This document is about Glutaredoxin 2 from Psychrobacter as a target for a designed minibinder.

Target sequence: MYENNNVSTLRAHMIEEKPELGSSENFAKWWLLGTSGCHLCDIAEQLITQLQVVQRVTYEPVDIADFSEPLMMAFATTIPVVLTPTKRLDYPFSVLDLQRLL

Starting binder, which served as the first working design: GDDEDDISPEEFYRFLDAYQTKPPEELKEPLKELLEYFKASGEFAEEREAVDSLSPEEIRELFREVLKKAFLKMMRRIRREKEKKKKKKQ

Predicted complex (target, then binder):
């Protein structure tokens, strides 16, 4: 389920705290939200790698430990999360779920 | 008796995976296991005693609350470890 208005607001808050996410290099990429020690995040990267065999997609790993606690807690029970410029996908997800983000 | 109740990232993500993927009817035992991490601190003592009387939906909601607390403890630990690395670079 995707909620475009929530994604735009959420991304704006994240850019306020990490301005480099708003750069021309990063703004249009997928953002893979996770943290160190998260084996689910490693699985999510493997799934994106599988999709990259057949689709041109780029992503930026984003460590949520770098955000303020209020923003970090927005992801407490949902990481890993993939954010596109317009869509959000919370774990668990498959390669097909990732393909639907395109 | 030990006062150590830190959850490792590996253990936290095992519980999170159960919460994210299992139906509410299957969450009671994982929740009981997660609640043991809070026994030494005394947190969730009433909830731990009440688990067997909760509906599956109440179990899921409690699980979410306990996961949020565990997550905050884990993230504060990760931040402390990042701070130690910055001090070593100086």

Everything said here about structure and binding was computed by a structure prediction model; none of it was measured in an experiment.

## Mutant 1: Q20G and I78L

Both substitutions fell on binder helices. On helix 1, Q20 hydrogen-bonded to the backbone of target residues T77 and I79 and lay against Y91. On helix 4, I78 made only marginal contact with T35, S36 and A65.

With these changes, the complex was predicted to form less readily, so the working design stayed as it was. G20 had no steady target contact, while L78 now packed against T35. D17 of the binder also lost its contact with L40. A likely reason is that glycine has no side chain to replace the glutamine's hydrogen bonds.

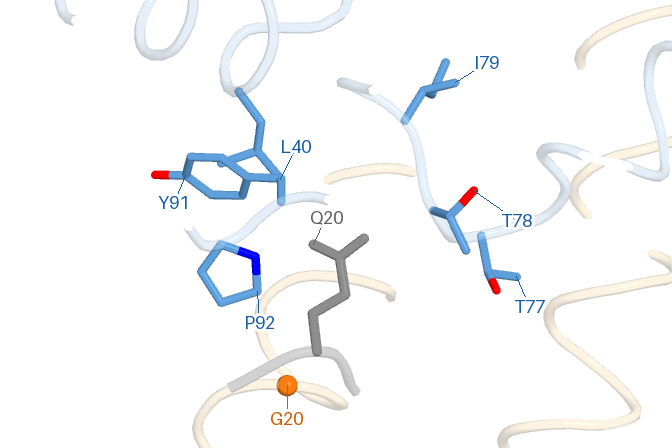
Close-up of Q20G, with the old side chain in gray, the new one in orange and target residues L40, T77, T78, I79, Y91 and P92 in blue. These views use one predicted model apiece and draw its polar contacts as dashes; some don't hold up in repeat predictions, and the text doesn't count them.

## Mutant 2: Q20R and L72E

Position 20 was changed again, this time to a long, charged side chain. The second substitution was on helix 4, where L72 packed against the target's E69 and M73.

The predicted effect on binding was strongly negative, and neither change was kept. The model gave no reliable placement for the new side chains, so their contacts cannot be read. One plausible factor is charge: E72 would put a negative group where L72 had met the negative E69. The pairing leaves the share of each substitution unknown.

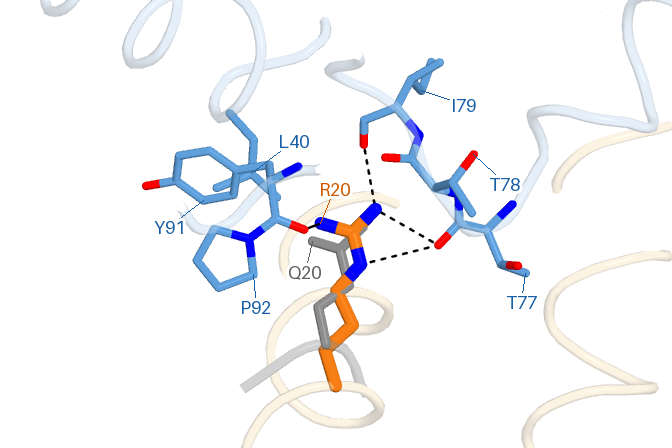
Close-up of Q20R, with target residues L40, T77, T78, I79, Y91 and P92.

## Mutant 3: R64F and E81R

Both positions are on helix 4. R64 only grazed the target's T77, and E81 had no steady contact with the target.

This pair was predicted to be stabilizing for binding, and both substitutions were carried into the working design. Yet neither F64 nor R81 gained a steady target contact, and Q20 lost its packing against Y91. The contacts therefore do not explain the gain.

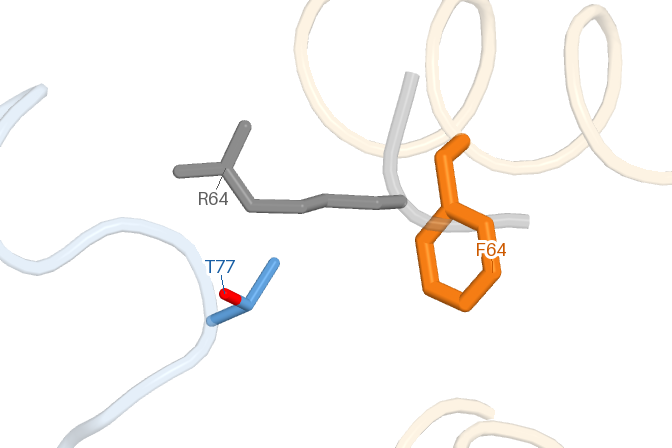
Close-up of R64F, with target residue T77.

## Mutant 4: K68V and R79K

Two positively charged residues of helix 4 were replaced. K68 packed against M73, and R79 formed a salt bridge with E69.

Binding was predicted to be far poorer, and the working design was left unchanged. V68 still packed against M73. K79 kept its positive charge but lost the salt bridge, hydrogen-bonding to the backbone of F67 instead. On helix 1, D17 lost L40 and Q20 lost its hydrogen bond to T77. The missing charge pairing with E69 may have contributed.

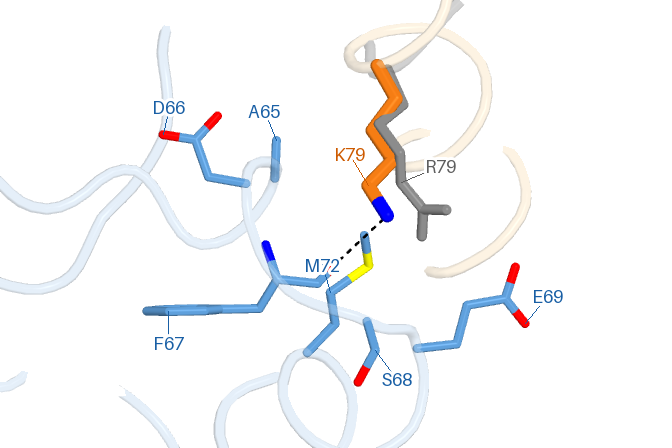
Close-up of R79K, with target residues A65, D66, F67, S68, E69 and M72.

## Mutant 5: P9Y, R76N and R79Y

P9, near the start of helix 1, packed against G37 in a target loop. On helix 4, R76 packed against E69 and formed a salt bridge with it, and R79 formed another.

The model's verdict was a severely impaired binder, and the mutant was set aside. It offered no dependable pose for any of the three new residues. A reasonable inference is that losing two positive charges opposite E69 was costly, though the larger side chain at position 9 may also have mattered.

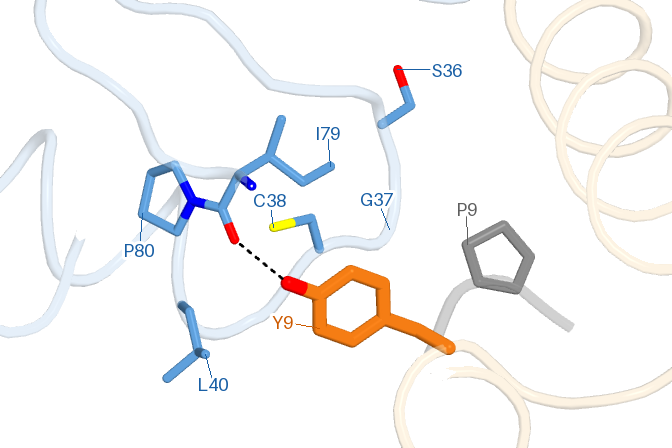
Close-up of P9Y, with target residues S36, G37, C38, L40, I79 and P80.

## Mutant 6: R14N and L72F

R14, on helix 1, made slight contact with the target's H39. L72, on helix 4, packed against E69 and M73.

Engagement of the target was predicted to wane sharply, and the working design stood. F72 packed against the same two residues as the leucine had, while N14 had no steady contact. Elsewhere, Y13 gained a hydrogen bond to the backbone of A76 and R79 packed against M72, but Q20 lost its hydrogen bond to T77 and R76 lost E69 entirely. Those losses may explain part of the drop; the contacts at position 72 do not.

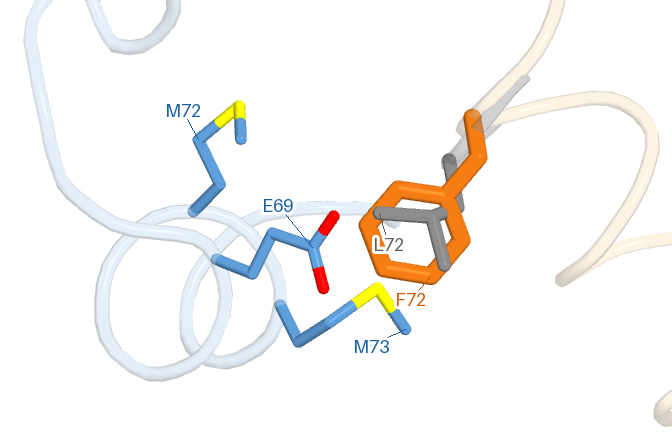
Close-up of L72F, with target residues E69, M72 and M73.

## Mutant 7: Y13Q, R14L and L72I

On helix 1, Y13 packed against C38 and I79, and R14 grazed H39. On helix 4, L72 packed against E69 and M73.

The complex was predicted to form about as readily as before, and the substitutions were not adopted. Q13 packed against L40 and hydrogen-bonded to the backbone of I79. L14 had no steady contact, and I72 reached M72 as well as E69 and M73. P9 gained T35 and C38, and K82 gained packing on D63, but D17 lost L40, Q20 lost its bond to T77 and F71 lost M73. These gains and losses may roughly have cancelled.

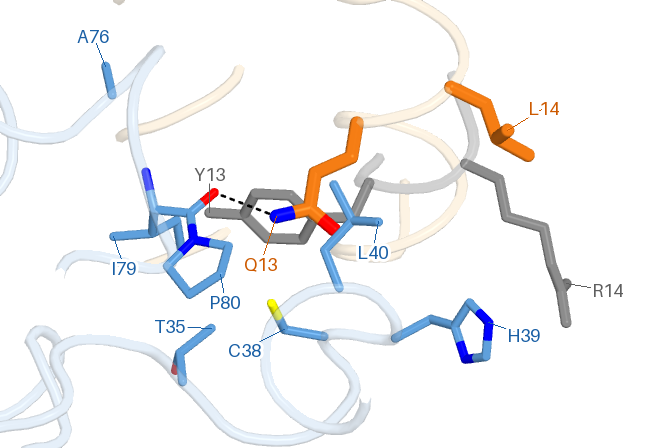
Close-up of Y13Q and R14L, with target residues T35, C38, H39, L40, A76, I79 and P80.

## Mutant 8: Y13F and E49K

Y13 was again the contact residue, packing against C38 and I79. E49, on helix 3, had no steady contact with the target.

The predicted effect on binding was positive, and both substitutions joined the working design. F13 packed against T35, G37, C38 and I79, while K49 still touched nothing steadily. F64 gained T77, I78 gained T35 and R79 gained A65, although R76 lost its packing on E69. Phenylalanine lacks tyrosine's polar hydroxyl, which may suit this packing surface, but E49K was not tested separately.

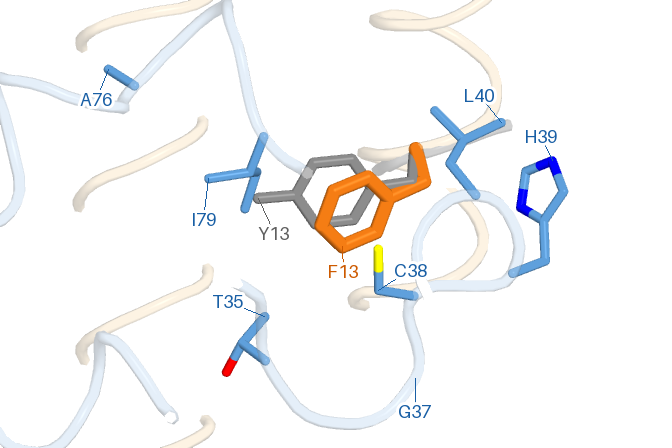
Close-up of Y13F, with target residues T35, G37, C38, H39, L40, A76 and I79.

## Mutant 9: L16Y, K68M and R76H

L16, on helix 1, packed against T77. On helix 4, K68 packed against M73 and R76 formed a salt bridge with E69.

This combination was predicted to be strongly destabilizing for binding, and none of it was retained. Y16 packed against L40, T77 and T78 and hydrogen-bonded to the backbone of T77 and T78. M68 reached M73, A76 and T77. H76, however, had no steady contact, and R79 gave up its salt bridge with E69 and its packing on A65 and M72 for hydrogen bonds to the backbone of A65 and F67. The loss of both salt bridges to E69 may have outweighed the added contacts.

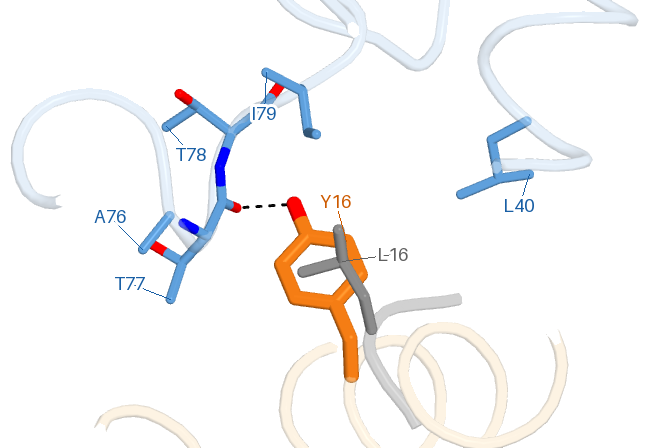
Close-up of L16Y, with target residues L40, A76, T77, T78 and I79.

## Mutant 10: E10P and L72R

E10, on helix 1, lightly touched G37. L72, on helix 4, packed against E69 and M73.

Binding was predicted to be better, and both substitutions were carried forward. P10 still touched G37 only lightly. R72 kept its packing on M73 and formed a salt bridge with E69, as expected for opposite charges. L16 gained L40, while K68 lost M73 and both R76 and R79 lost their salt bridges with E69. The new charge pair may have helped, but E10P could also have contributed.

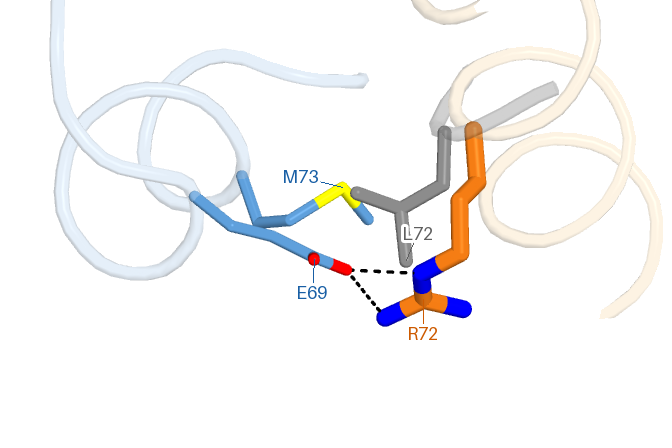
Close-up of L72R, with target residues E69 and M73.

## Mutant 11: P9T, A18I and F64R

On helix 1, P9 packed against G37 and A18 had no steady target contact. On helix 4, F64 packed against T77; the substitution there restored the starting residue.

The model called this an improved binder, and all three substitutions entered the working design. T9 still packed against G37, I18 remained without steady contact and R64 only grazed T77. Y19 gained packing on T77. These small shifts do not show which substitution mattered.

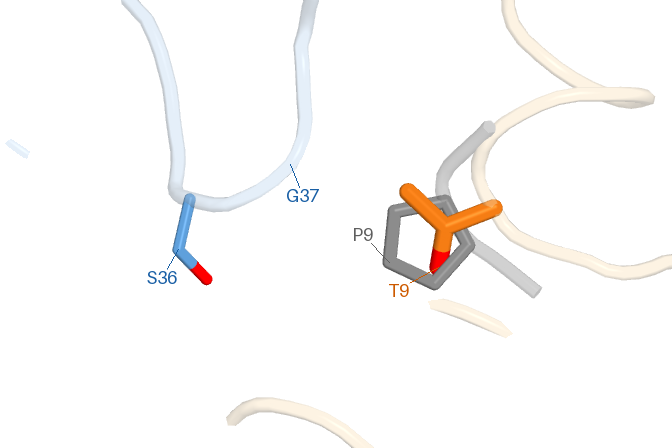
Close-up of P9T, with target residues S36 and G37.

## Mutant 12: D17S and K68Y

D17, on helix 1, packed against L40. K68, on helix 4, made marginal contact with M73, A76 and T77.

Engagement was predicted to persist essentially unchanged, and the working design was not updated. S17 still packed against L40, and Y68 packed against M73 and A76, while Y19 lost T77. Keeping the L40 contact without a charge suggests that the charge at position 17 was not essential.

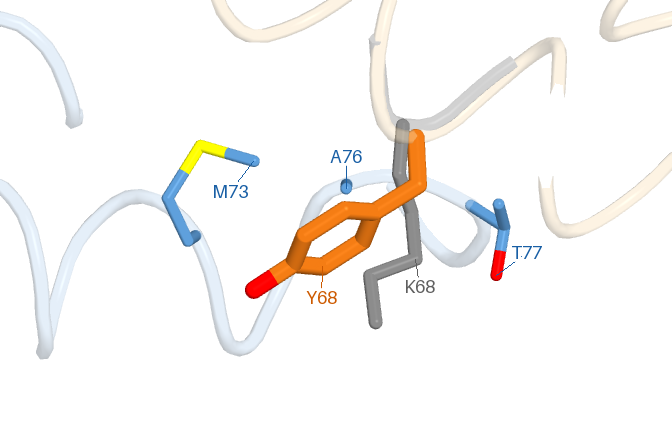
Close-up of K68Y, with target residues M73, A76 and T77.

## Mutant 13: E11Q, Q20R and K39R

Q20 still hydrogen-bonded to the backbone of T77 and I79 and packed against Y91. E11, on helix 1, and K39, on helix 2, had no steady target contact.

The complex was predicted to form less readily, and the substitutions were dropped. R20 hydrogen-bonded to the backbone of T78, I79 and Y91 and still packed against Y91, while Q11 and R39 touched nothing steadily. F13 lost G37, L16 lost L40 and Y19 lost T77. Those losses along helix 1 may have outweighed arginine's extra hydrogen bond.

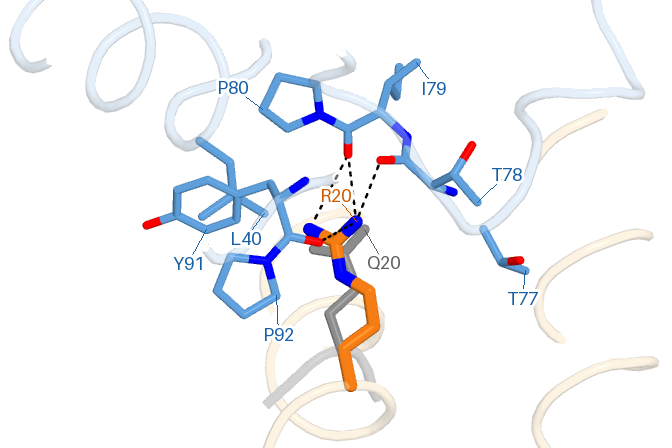
Close-up of Q20R, with target residues L40, T77, T78, I79, P80, Y91 and P92.

## Mutant 14: M75E and R79V

Both positions are on helix 4. M75 packed against T35, I64, A65 and M72, and R79 packed against A65 and hydrogen-bonded to the backbone of F67.

The predicted effect on binding was strongly negative, and the mutant was not kept. No trustworthy pose emerged for either new residue. A charged glutamate is a poor replacement for methionine on a largely nonpolar surface, and valine cannot make arginine's hydrogen bond; either could have contributed.

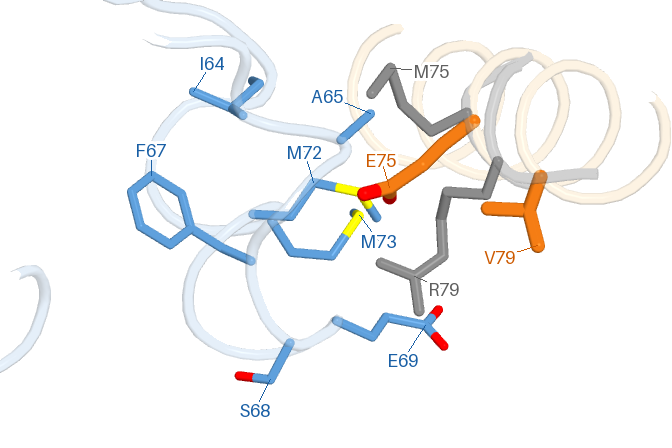
Close-up of M75E and R79V, with the variant laid onto the earlier design's pose and target residues I64, A65, F67, S68, E69, M72 and M73.

## Mutant 15: D17H and F63M

D17 packed against L40 from helix 1. F63, on helix 4, had no steady target contact.

The pair was predicted to be neutral for binding, and the working design remained in place. H17 still packed against L40, and M63 made no steady contact. L67 lost T77. The preserved contact with L40 fits the unchanged prediction.

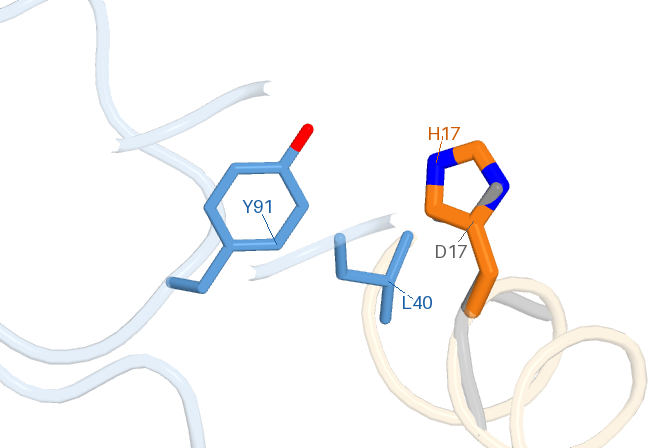
Close-up of D17H, with target residues L40 and Y91.

## Mutant 16: T9Y, Y19Q and R64H

On helix 1, T9 packed against G37 and Y19 against T77. R64, on helix 4, grazed T77.

Binding was predicted to be far poorer, and the three substitutions were discarded. The model could not place the new side chains with confidence, so the cause is uncertain. Tyrosine's bulk beside G37 is one possible problem, and the loss of the aromatic ring at position 19 is another.

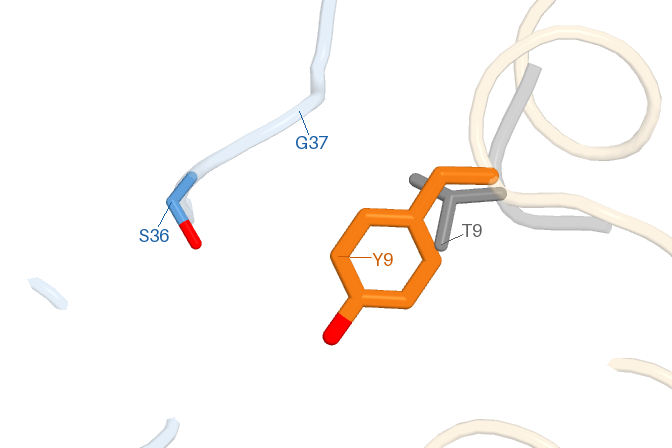
Close-up of T9Y, with target residues S36 and G37.

## Mutant 17: Y19S, Q20W and M75Q

Y19 packed against T77. Q20 hydrogen-bonded to the backbone of T77 and I79 and packed against Y91. M75 packed against T35, I64, A65 and M72.

The model's verdict was a severely impaired binder, and the working design was kept. S19 had no steady contact. W20 kept a hydrogen bond to the backbone of T77 and packed against P92, but lost I79 and Y91. Q75 retained only M72. D17 gained a hydrogen bond to Y91, while F13 lost G37, L16 lost L40 and L67 lost T77. The smaller, more polar side chains at 19 and 75 probably supported less packing.

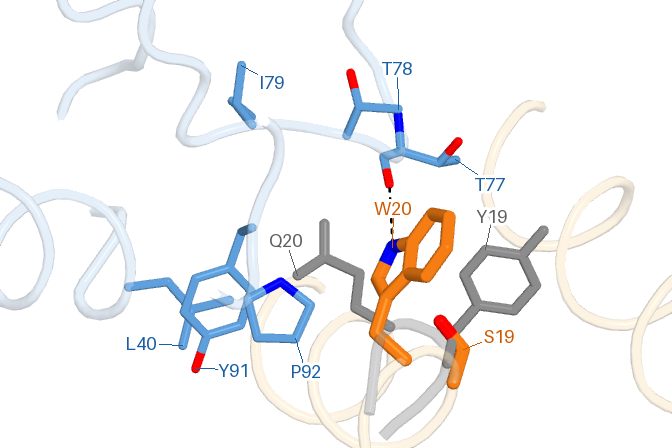
Close-up of Q20W and Y19S, with target residues L40, T77, T78, I79, Y91 and P92.

## Mutant 18: E4D and R64K

E4, in the loop before helix 1, had no steady target contact. R64 made slight contact with T77.

Engagement was predicted to persist unchanged, and neither substitution was adopted. D4 remained clear of the target and K64 still grazed T77. Both substitutions preserved the sign of the charge, which fits the small effect.

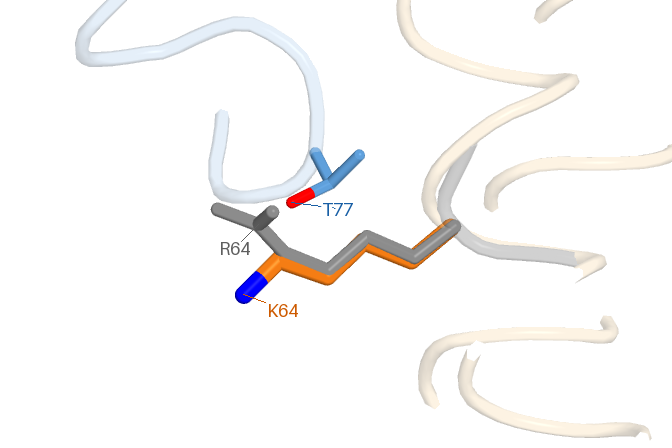
Close-up of R64K, with target residue T77.

## Mutant 19: F13L, I78N and R79Q

F13 packed against T35, G37, C38 and I79. On helix 4, I78 grazed T35, S36 and A65, while R79 packed against A65 and hydrogen-bonded to the backbone of F67.

The complex was predicted to form far less readily, and the working design was left intact. None of the new residues received a reliable pose. Leucine lacks phenylalanine's aromatic ring, and glutamine lacks arginine's charge; either loss may have contributed.

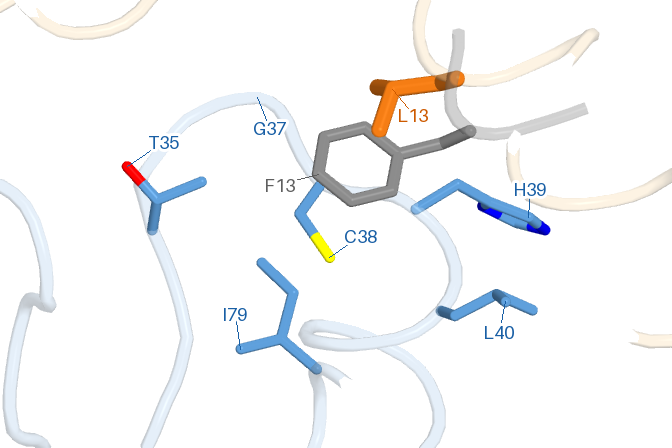
Close-up of F13L, with target residues T35, G37, C38, H39, L40 and I79.

## The best design

The working design left after the last mutant was the best overall, and it was predicted to bind far better than the starting binder. Relative to the start, it carries P9T, E10P, Y13F, A18I, E49K, L72R and E81R.

Final binder: GDDEDDISTPEFFRFLDIYQTKPPEELKEPLKELLEYFKASGEFAEERKAVDSLSPEEIRELFREVLKKAFRKMMRRIRRRKEKKKKKKQ

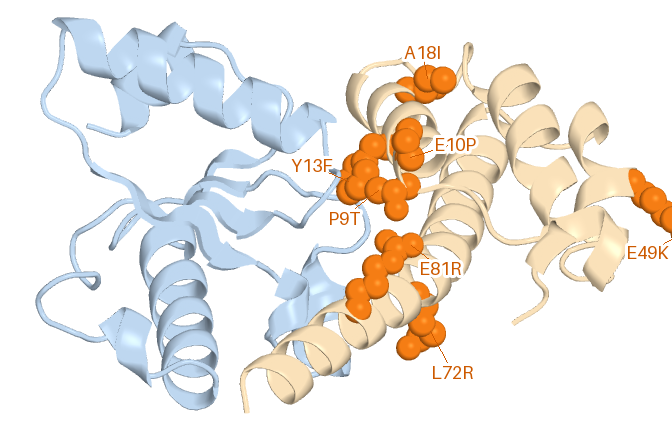
The whole final complex, with the target in pale blue, the binder in pale orange and the side chains that differ from the start as orange spheres.

## What this target wants from a binder

The predictions favor a binder that presses two helices against the target. On helix 1, position 13 faces T35, G37, C38 and I79. Phenylalanine was in the better design there, glutamine was tolerated in one combination, and leucine appeared only in a much poorer one. Position 20 favors glutamine, which bonds to the backbone of T77 and I79; every mutant with glycine, arginine or tryptophan there fared worse. Position 9, beside G37, accepted proline or threonine, while both tyrosine mutants fared far worse. Position 17 was forgiving as long as contact with L40 remained.

On helix 4, position 75 favors a nonpolar side chain such as methionine against T35, I64, A65 and M72. Near E69, the predictions favor positive charge: arginine at 72 came with a gain, and arginine at 76 and 79 was never replaced without a large predicted loss. Those replacements always came with other substitutions, so their individual costs remain unknown.

The changes to avoid first are negative charge at 72 or 75, tyrosine at 9, and loss of the arginines at 76 and 79. Gains also came with substitutions that made no steady target contact, so contacts alone do not account for every predicted improvement.